Client: The target is the archaeal divalent-cation tolerance protein CutA: MKPLLIYITASTKQEAEQISEILIKKKLASCVNILPEIQSHYIWNGKLQKEKEVLMLVKTFDAKYKQVESTIKKIHSYETPCIVAIPIIKGNEAYLRWSKQCM

The starting minibinder is: GIIAVVLEVIRLIIQLIEAAAKSDDEDLKIYAKLLVYRGEDLTRRFREARAAGDQEQLDNLEGLLHRAALDMQAGLEKIERANNQ

Computed backbone of the complex, before any changes:
């Protein structure tokens, strides 16, 4: 299994916390970091949007990605949520063993 | 304008709460709750920006409210379809 960091944005802190708790309880992630306020700039409907969002960094493994994505998509308040995986190519082996044991 | 979309978001909050109350699907209840949180956050920010006379923020919020209303309407239709089965 290869470790992944999943980058996810949410509309509110409550949303991020709810998603985080579900992922941890289902053993789909070993840890979720929540950055409670980020500013996101993007074009929507031809106009620049400056959105206040919450960032989630989900520590998991490639074997869990499909379940993570499907779990989030069932409840996320965005119709098309940002859910992207970044491979962890190297890490502290003791940390990664602990992470794997959590799932 | 922004007033019309704020009123639409408020209407959708009420409808989502009602639709969730009828659902026996726990995931759909959570989904409705998270949509409501999003709508409530934006309407609070609208009231704050309006009270402060912050026109730049009001212009920005109009786009965010429109996008949220579209997502909330889609979510409501999904929940209502599930409730009617």
């Amino acid at each position: 299994m290869k470790p992944l960091l999943i980058y996810i944005t949410a509309s509110t802190k409550q949303e991020a916390e709810q998603i985080s708790e579900i992922l941890i309880k289902k053993k789909l992630a070993s840890c979720v970091n929540i950055l409670p306020e980020i500013q996101s700039h993007y074009i929507w409907n031809g106009k620049l949007q400056k959105e206040k969002e919450v960032l989630m960094l989900v520590k998991t493994f490639d074997a869990k990605y499909k379940q993570v994505e499907s779990t989030i998509k069932k409840i996320h308040s965005y119709e098309t949520p940002c859910i992207v995986a970044i491979p962890i190519i190297k890490g502290n082996e003791a940390y990664l063993r602990w992470s794997k044991q959590c799932m | 304008g922004i007033i019309a979309v704020v009123l639409e978001v408020i209407r959708l909050i009420i409808q989502l709460i009602e639709a969730a109350a009828k659902s026996d699907d726990e995931d759909l209840k959570i989904y409705a709750k998270l949509l409501v949180y999003r709508g409530e956050d934006l309407t609070r920010r609208f009231r704050e920006a309006r009270a402060a006379g912050d026109q730049e923020q009001l212009d920005n919020l109009e786009g965010l409210l429109h996008r949220a209303a579209l997502d909330m309407q889609a979510g409501l239709e999904k929940i209502e379809r599930a409730n009617n089965q």

Consultant: All structures and binding outcomes here are predictions from modelled interfaces, not measurements.

Client: The binder's Asp71, in helix 3, lies against target Tyr78 and Glu79 and hydrogen-bonds to the Glu79 backbone. What's the verdict on proline in its place?

Consultant: Unfavourable, with far weaker predicted binding. Proline only grazes target Ser77 and Glu79, and the hydrogen bond disappears. It probably strains the helix too.

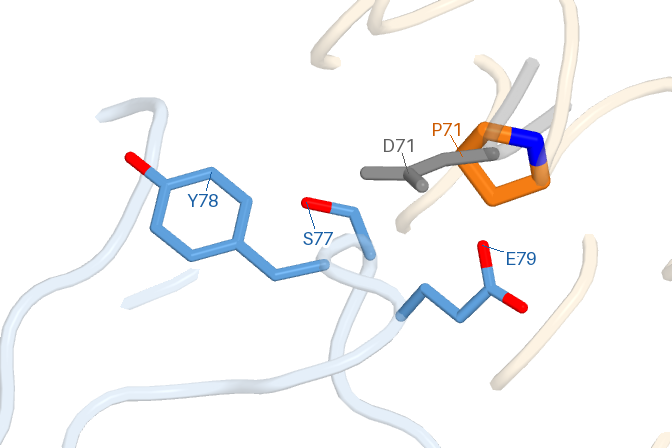
Proline in place of Asp71 near target Ser77, Tyr78 and Glu79, with the old side chain gray, the new one orange and target residues blue. These views use one predicted model apiece and draw its polar contacts as dashes; only those that persist from model to model count as bonds in the text.

Client: Binder Leu35, in helix 2, rests on target Ser77. With alanine in its place, is binding less or more avid?

Consultant: More avid, the models suggest, so this becomes the current lead. Alanine hardly reaches Ser77, but binder Tyr31 now meets it, and binder Asp27 meets target Lys74. Less bulk may let the helix settle differently against the target.

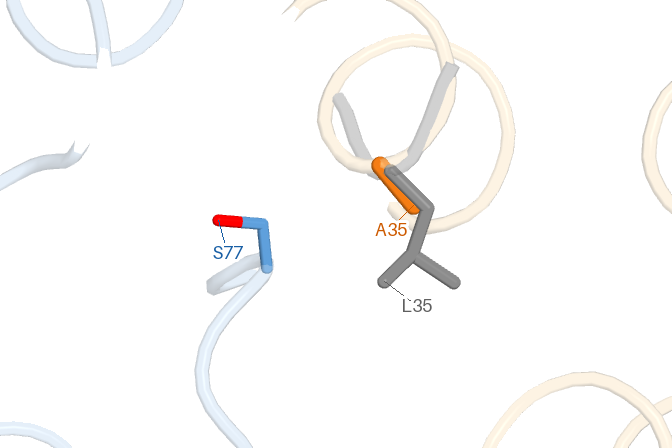
Alanine in place of Leu35, beside target Ser77.

Client: Binder Asp71 still holds target Tyr78 and Glu79. Does phenylalanine in its place give better affinity than the current lead?

Consultant: No, far poorer predicted affinity. The ring touches target Ser77, Tyr78 and Glu79, but the hydrogen bond goes, and binder His66 and Leu70 leave target Trp44. As with proline, a nonpolar group seems a poor substitute for the small polar one.

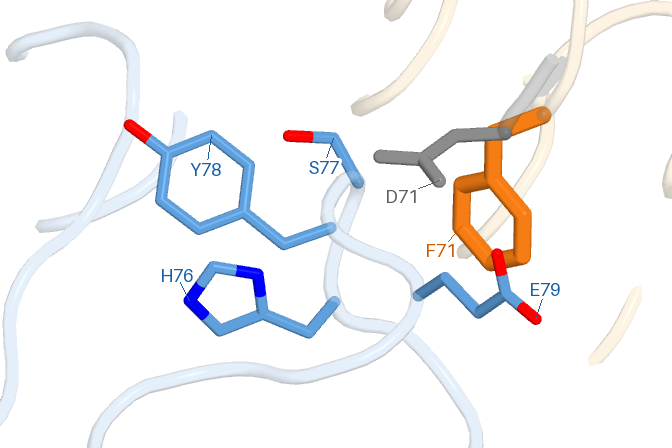
Phenylalanine in place of Asp71, with target His76 through Glu79.

Client: Binder Gly63, in helix 3, only brushes target Trp44 and Gln49. Glutamate in its place would impair recognition. True?

Consultant: Not true; predicted recognition stays steady. Glutamate packs against both, but binder His66 and Leu70 lose Trp44, so gains and losses may cancel. Glycine stays.

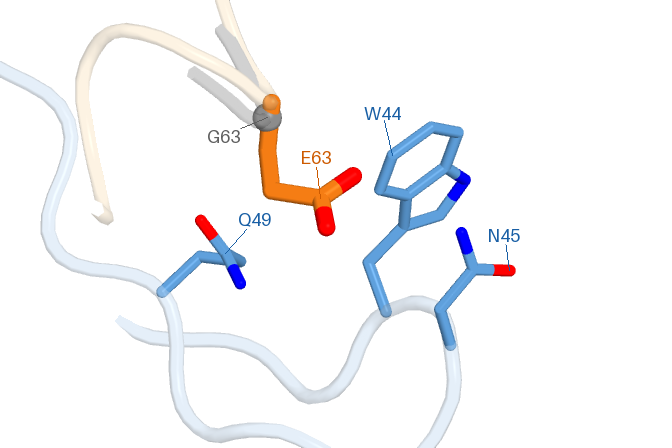
Glutamate in place of Gly63, near target Trp44, Asn45 and Gln49.

Client: Binder Tyr31, in helix 2, covers target Ile75, His76 and Ser77. Would glycine in its place bind weaker or stronger?

Consultant: Much weaker, by prediction. Only a faint touch on Ile75 remains. The ring's broad surface probably matters, and glycine also tends to loosen helices.

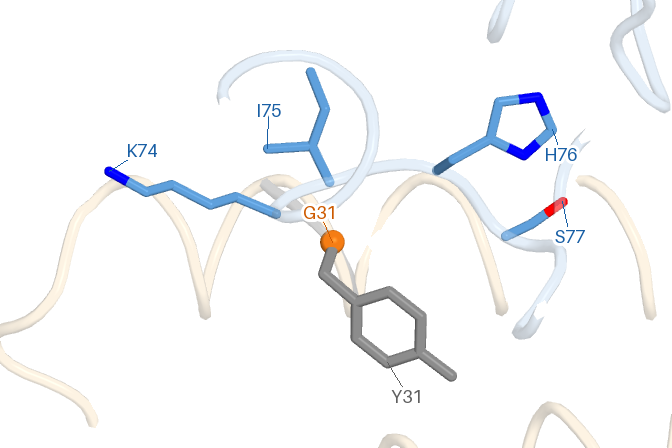
Glycine in place of Tyr31, facing target Lys74 through Ser77.

Client: Binder Leu34 sits against target Glu15, Gln18 and Ile75. What's the verdict on asparagine in its place?

Consultant: Favourable: predicted binding improves, making this the current lead. Asparagine keeps the Glu15 contact and hydrogen-bonds to the Ile75 backbone, although binder Lys33 loses its bond to Gln18. An amide likely suits this largely polar patch, satisfying a backbone group that leucine cannot.

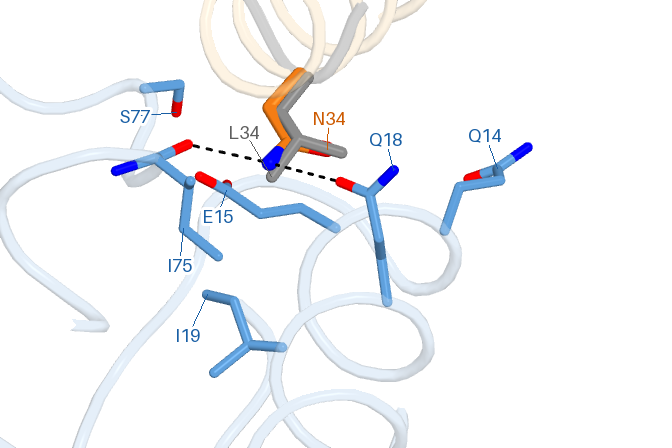
Asparagine in place of Leu34, among target Glu15, Gln18 and Ile75.

Client: Binder Tyr37, further along helix 2, leans on target Thr12 and Gln14. With leucine in its place, is binding less or more avid?

Consultant: About equally avid in the models. Leucine keeps Gln14 and gives up Thr12, suggesting the ring adds little. The current lead stands.

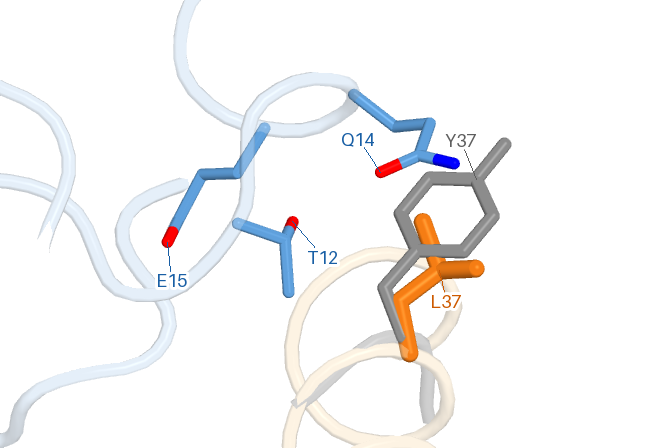
Leucine in place of Tyr37, near target Thr12, Gln14 and Glu15.

Client: Now leucine in place of Tyr37 comes with phenylalanine in place of Asn60 and asparagine in place of Leu64. In helix 3, Asn60 hydrogen-bonds to the target's Lys50 backbone, while Leu64 touches target Glu51 and has a backbone bond to Gln49. Does this candidate give better affinity?

Consultant: Yes, better predicted affinity, and all three carry into the current lead. Phe60 lies along target Leu48, Gln49 and Lys50, Asn64 meets Glu51, and Leu37 scarcely touches anything. The ring may cover that strand well, or the amide may suit charged Glu51; this candidate cannot separate them.

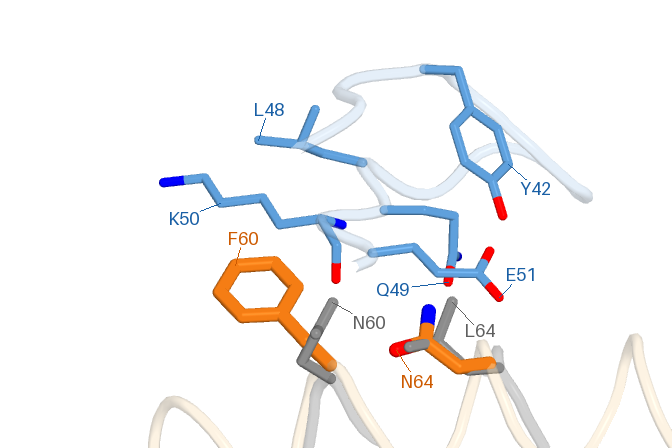
Phenylalanine in place of Asn60 and asparagine in place of Leu64, along target Leu48 through Glu51.

Client: With binder Phe60 spanning target Leu48 to Lys50, asparagine back in its place would impair recognition. True?

Consultant: Not true; recognition is predicted to hold steady, though asparagine merely skims Lys50. Since leucine at 37 was also neutral alone, Asn64 seems the likeliest source of the earlier gain. The current lead keeps Phe60.

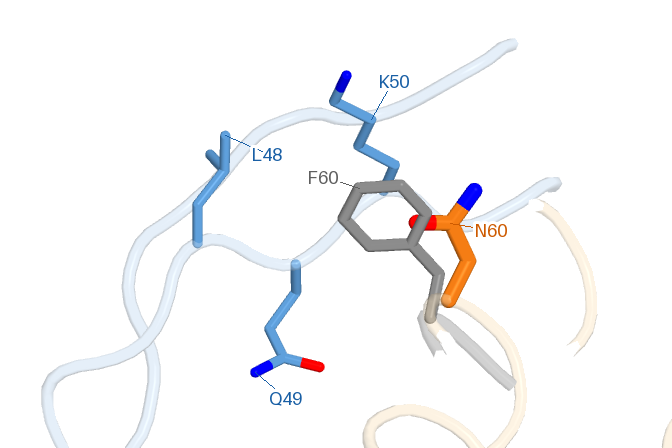
Asparagine in place of Phe60, beside target Leu48, Gln49 and Lys50.

Client: Take leucine in place of Ile30, leucine in place of Phe60 and phenylalanine in place of Asn64. Ile30, in helix 2, touches target Gln18 and Ile75; Phe60 covers the Leu48 strand, and Asn64 meets Glu51. Weaker or stronger?

Consultant: Far weaker, the predictions say. Leu30 keeps the same partners, Leu60 hardly reaches the strand, and Phe64 presses on target Gln49 and Glu51. Binder Leu70 also loses target Trp44. A bulky ring against polar residues is a plausible cause, but no replacement is isolated.

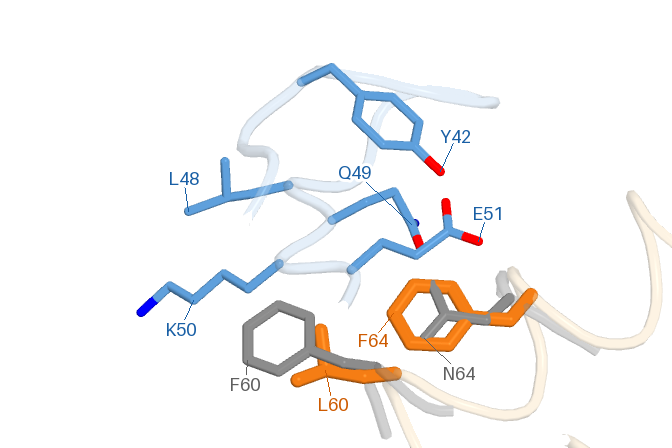
Phenylalanine in place of Asn64 and leucine in place of Phe60, with target Tyr42 and Leu48 through Glu51.

Client: Binder Arg45 lies against the like-charged target Lys52, Gly63 grazes Trp44 and Gln49, and Asn64 meets Glu51. What's the verdict on glutamate in place of Arg45, leucine in place of Gly63 and aspartate in place of Asn64?

Consultant: Unfavourable, with much weaker computed binding. Glu45 barely reaches Lys52, and Leu63 rests on target Lys47 and Gln49. Asp64 hydrogen-bonds to Gln49 but puts a negative charge beside Glu51. That repulsion may contribute, though the blame could be shared.

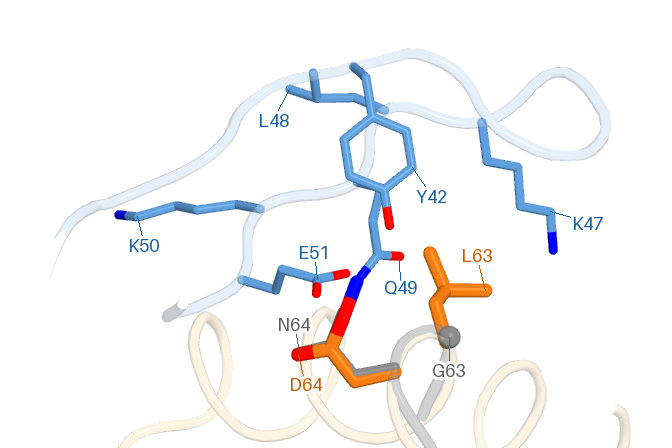
Aspartate in place of Asn64 and leucine in place of Gly63, with target Lys47 through Glu51.

Client: Binder Ile30 touches target Gln18 and Ile75, Leu37 skims Thr12 and Gln14, and Phe60 covers the Leu48 strand. With threonine in place of Ile30, glutamine in place of Leu37 and leucine in place of Phe60, is binding less or more avid?

Consultant: Less avid, as modelled. Thr30 keeps both partners, Gln37 meets Gln14, and Leu60 retains only target Lys50. Threonine may offer Ile75 too little nonpolar surface, but the contacts don't single out a cause.

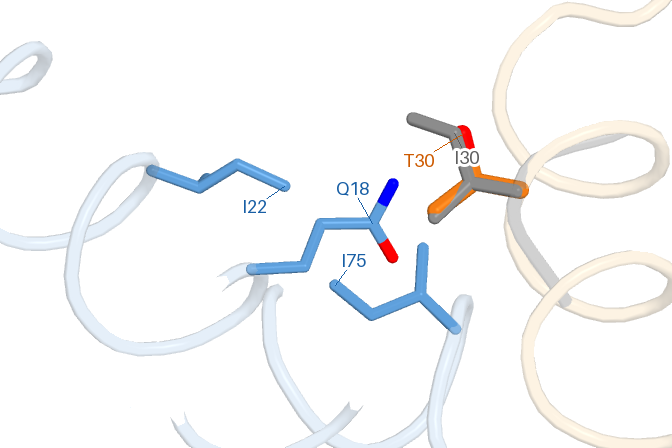
Threonine in place of Ile30, near target Gln18, Ile22 and Ile75.

Client: Does alanine alone in place of Phe60, which lies over target Leu48 to Lys50, give better affinity?

Consultant: No, about equal predicted affinity. Alanine just brushes Lys50, again suggesting that the ring's contacts are dispensable. The current lead is unchanged.

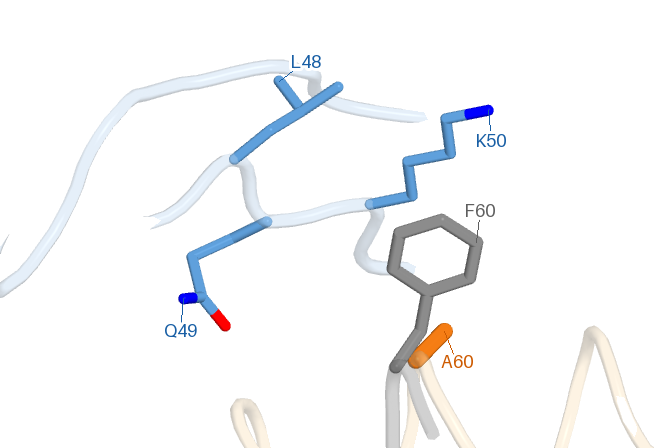
Alanine in place of Phe60, beside target Leu48, Gln49 and Lys50.

Client: Binder Arg38, in helix 2, reaches target Ser11, Ser77 and Tyr78 and hydrogen-bonds to the Ser77 backbone. Valine in its place would impair recognition. True?

Consultant: True, predicted recognition is severely impaired. Valine touches only Ser11. It presumably lacks the length to reach the Ser77 loop, and its side chain cannot donate a hydrogen bond.

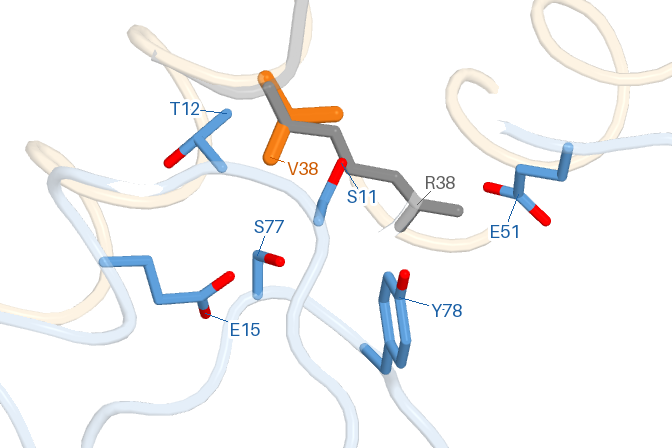
Valine in place of Arg38, with target Ser11, Ser77 and Tyr78.

Client: Binder Leu70, in helix 3, rests on target Trp44. Would phenylalanine in its place bind weaker or stronger?

Consultant: Probably neither; the predictions are roughly equal. Phenylalanine also sits on Trp44, so either nonpolar side chain seems adequate. Leucine stays.

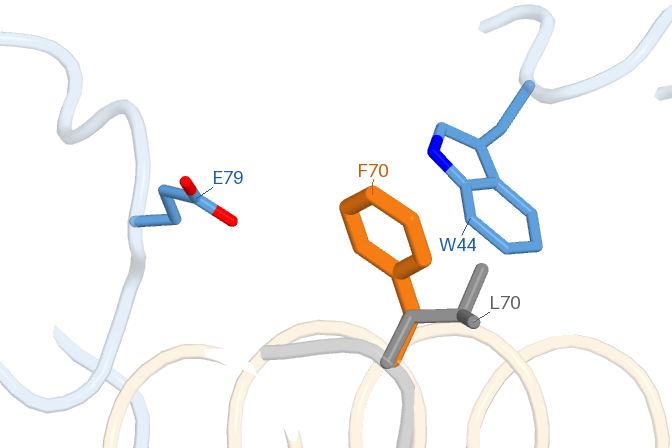
Phenylalanine in place of Leu70, near target Trp44 and Glu79.

Client: What's the verdict on glycine in place of Arg38, which links target Ser11 with Ser77 and Tyr78?

Consultant: Unfavourable, with far weaker predicted binding. Glycine only grazes target Ser11 and Thr12. As with valine, losing the reach and the backbone hydrogen bond is the likely reason.

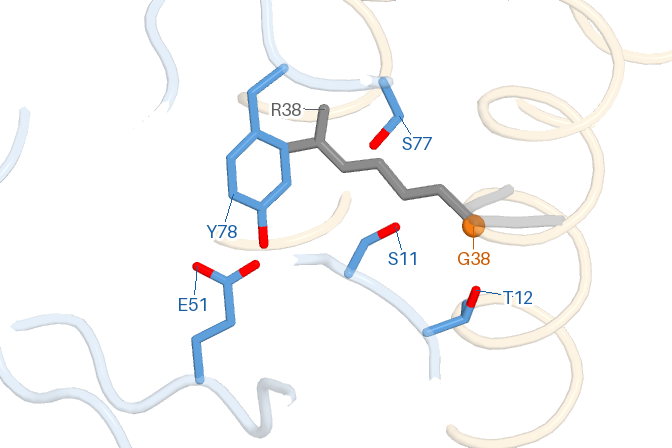
Glycine in place of Arg38, with target Ser11, Thr12, Ser77 and Tyr78.

Client: Which design is best overall?

Consultant: The one carrying Asn34, Ala35, Leu37, Phe60 and Asn64, which has a confidently modelled interface and is predicted to bind far better than the start: GIIAVVLEVIRLIIQLIEAAAKSDDEDLKIYAKNAVLRGEDLTRRFREARAAGDQEQLDFLEGNLHRAALDMQAGLEKIERANNQ

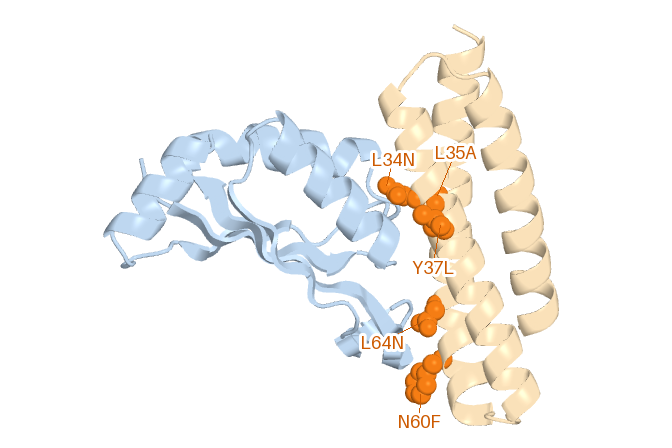
The whole final complex, with the target pale blue, the binder pale orange and side chains differing from the start as orange spheres.

Client: What does this target want from a binder?

Consultant: The predictions favour a firm hold on the target's Ile75 to Glu79 stretch. Binder Tyr31 supplies a broad ring, Arg38 a long hydrogen-bond donor, and Asp71 a small polar side chain. They also favour a small residue at binder position 35 and an amide at 34, which in the final model bonds to target Gln18 and the Ile75 backbone.

On the target's strands, neutral, polar Asn64 appears to suit Glu51, though that is inferred from combined replacements. Binder Arg67 forms a salt bridge with Glu51 and a hydrogen bond to target Tyr42, but no candidate tests it. Leucine or phenylalanine at binder position 70 serves against target Trp44, and positions 37 and 60 look tolerant.

The predictions argue against stripping Tyr31, shortening Arg38, or putting proline or phenylalanine at 71. Less certainly, they discourage a bulky ring or negative charge at 64, and replacing Ile30.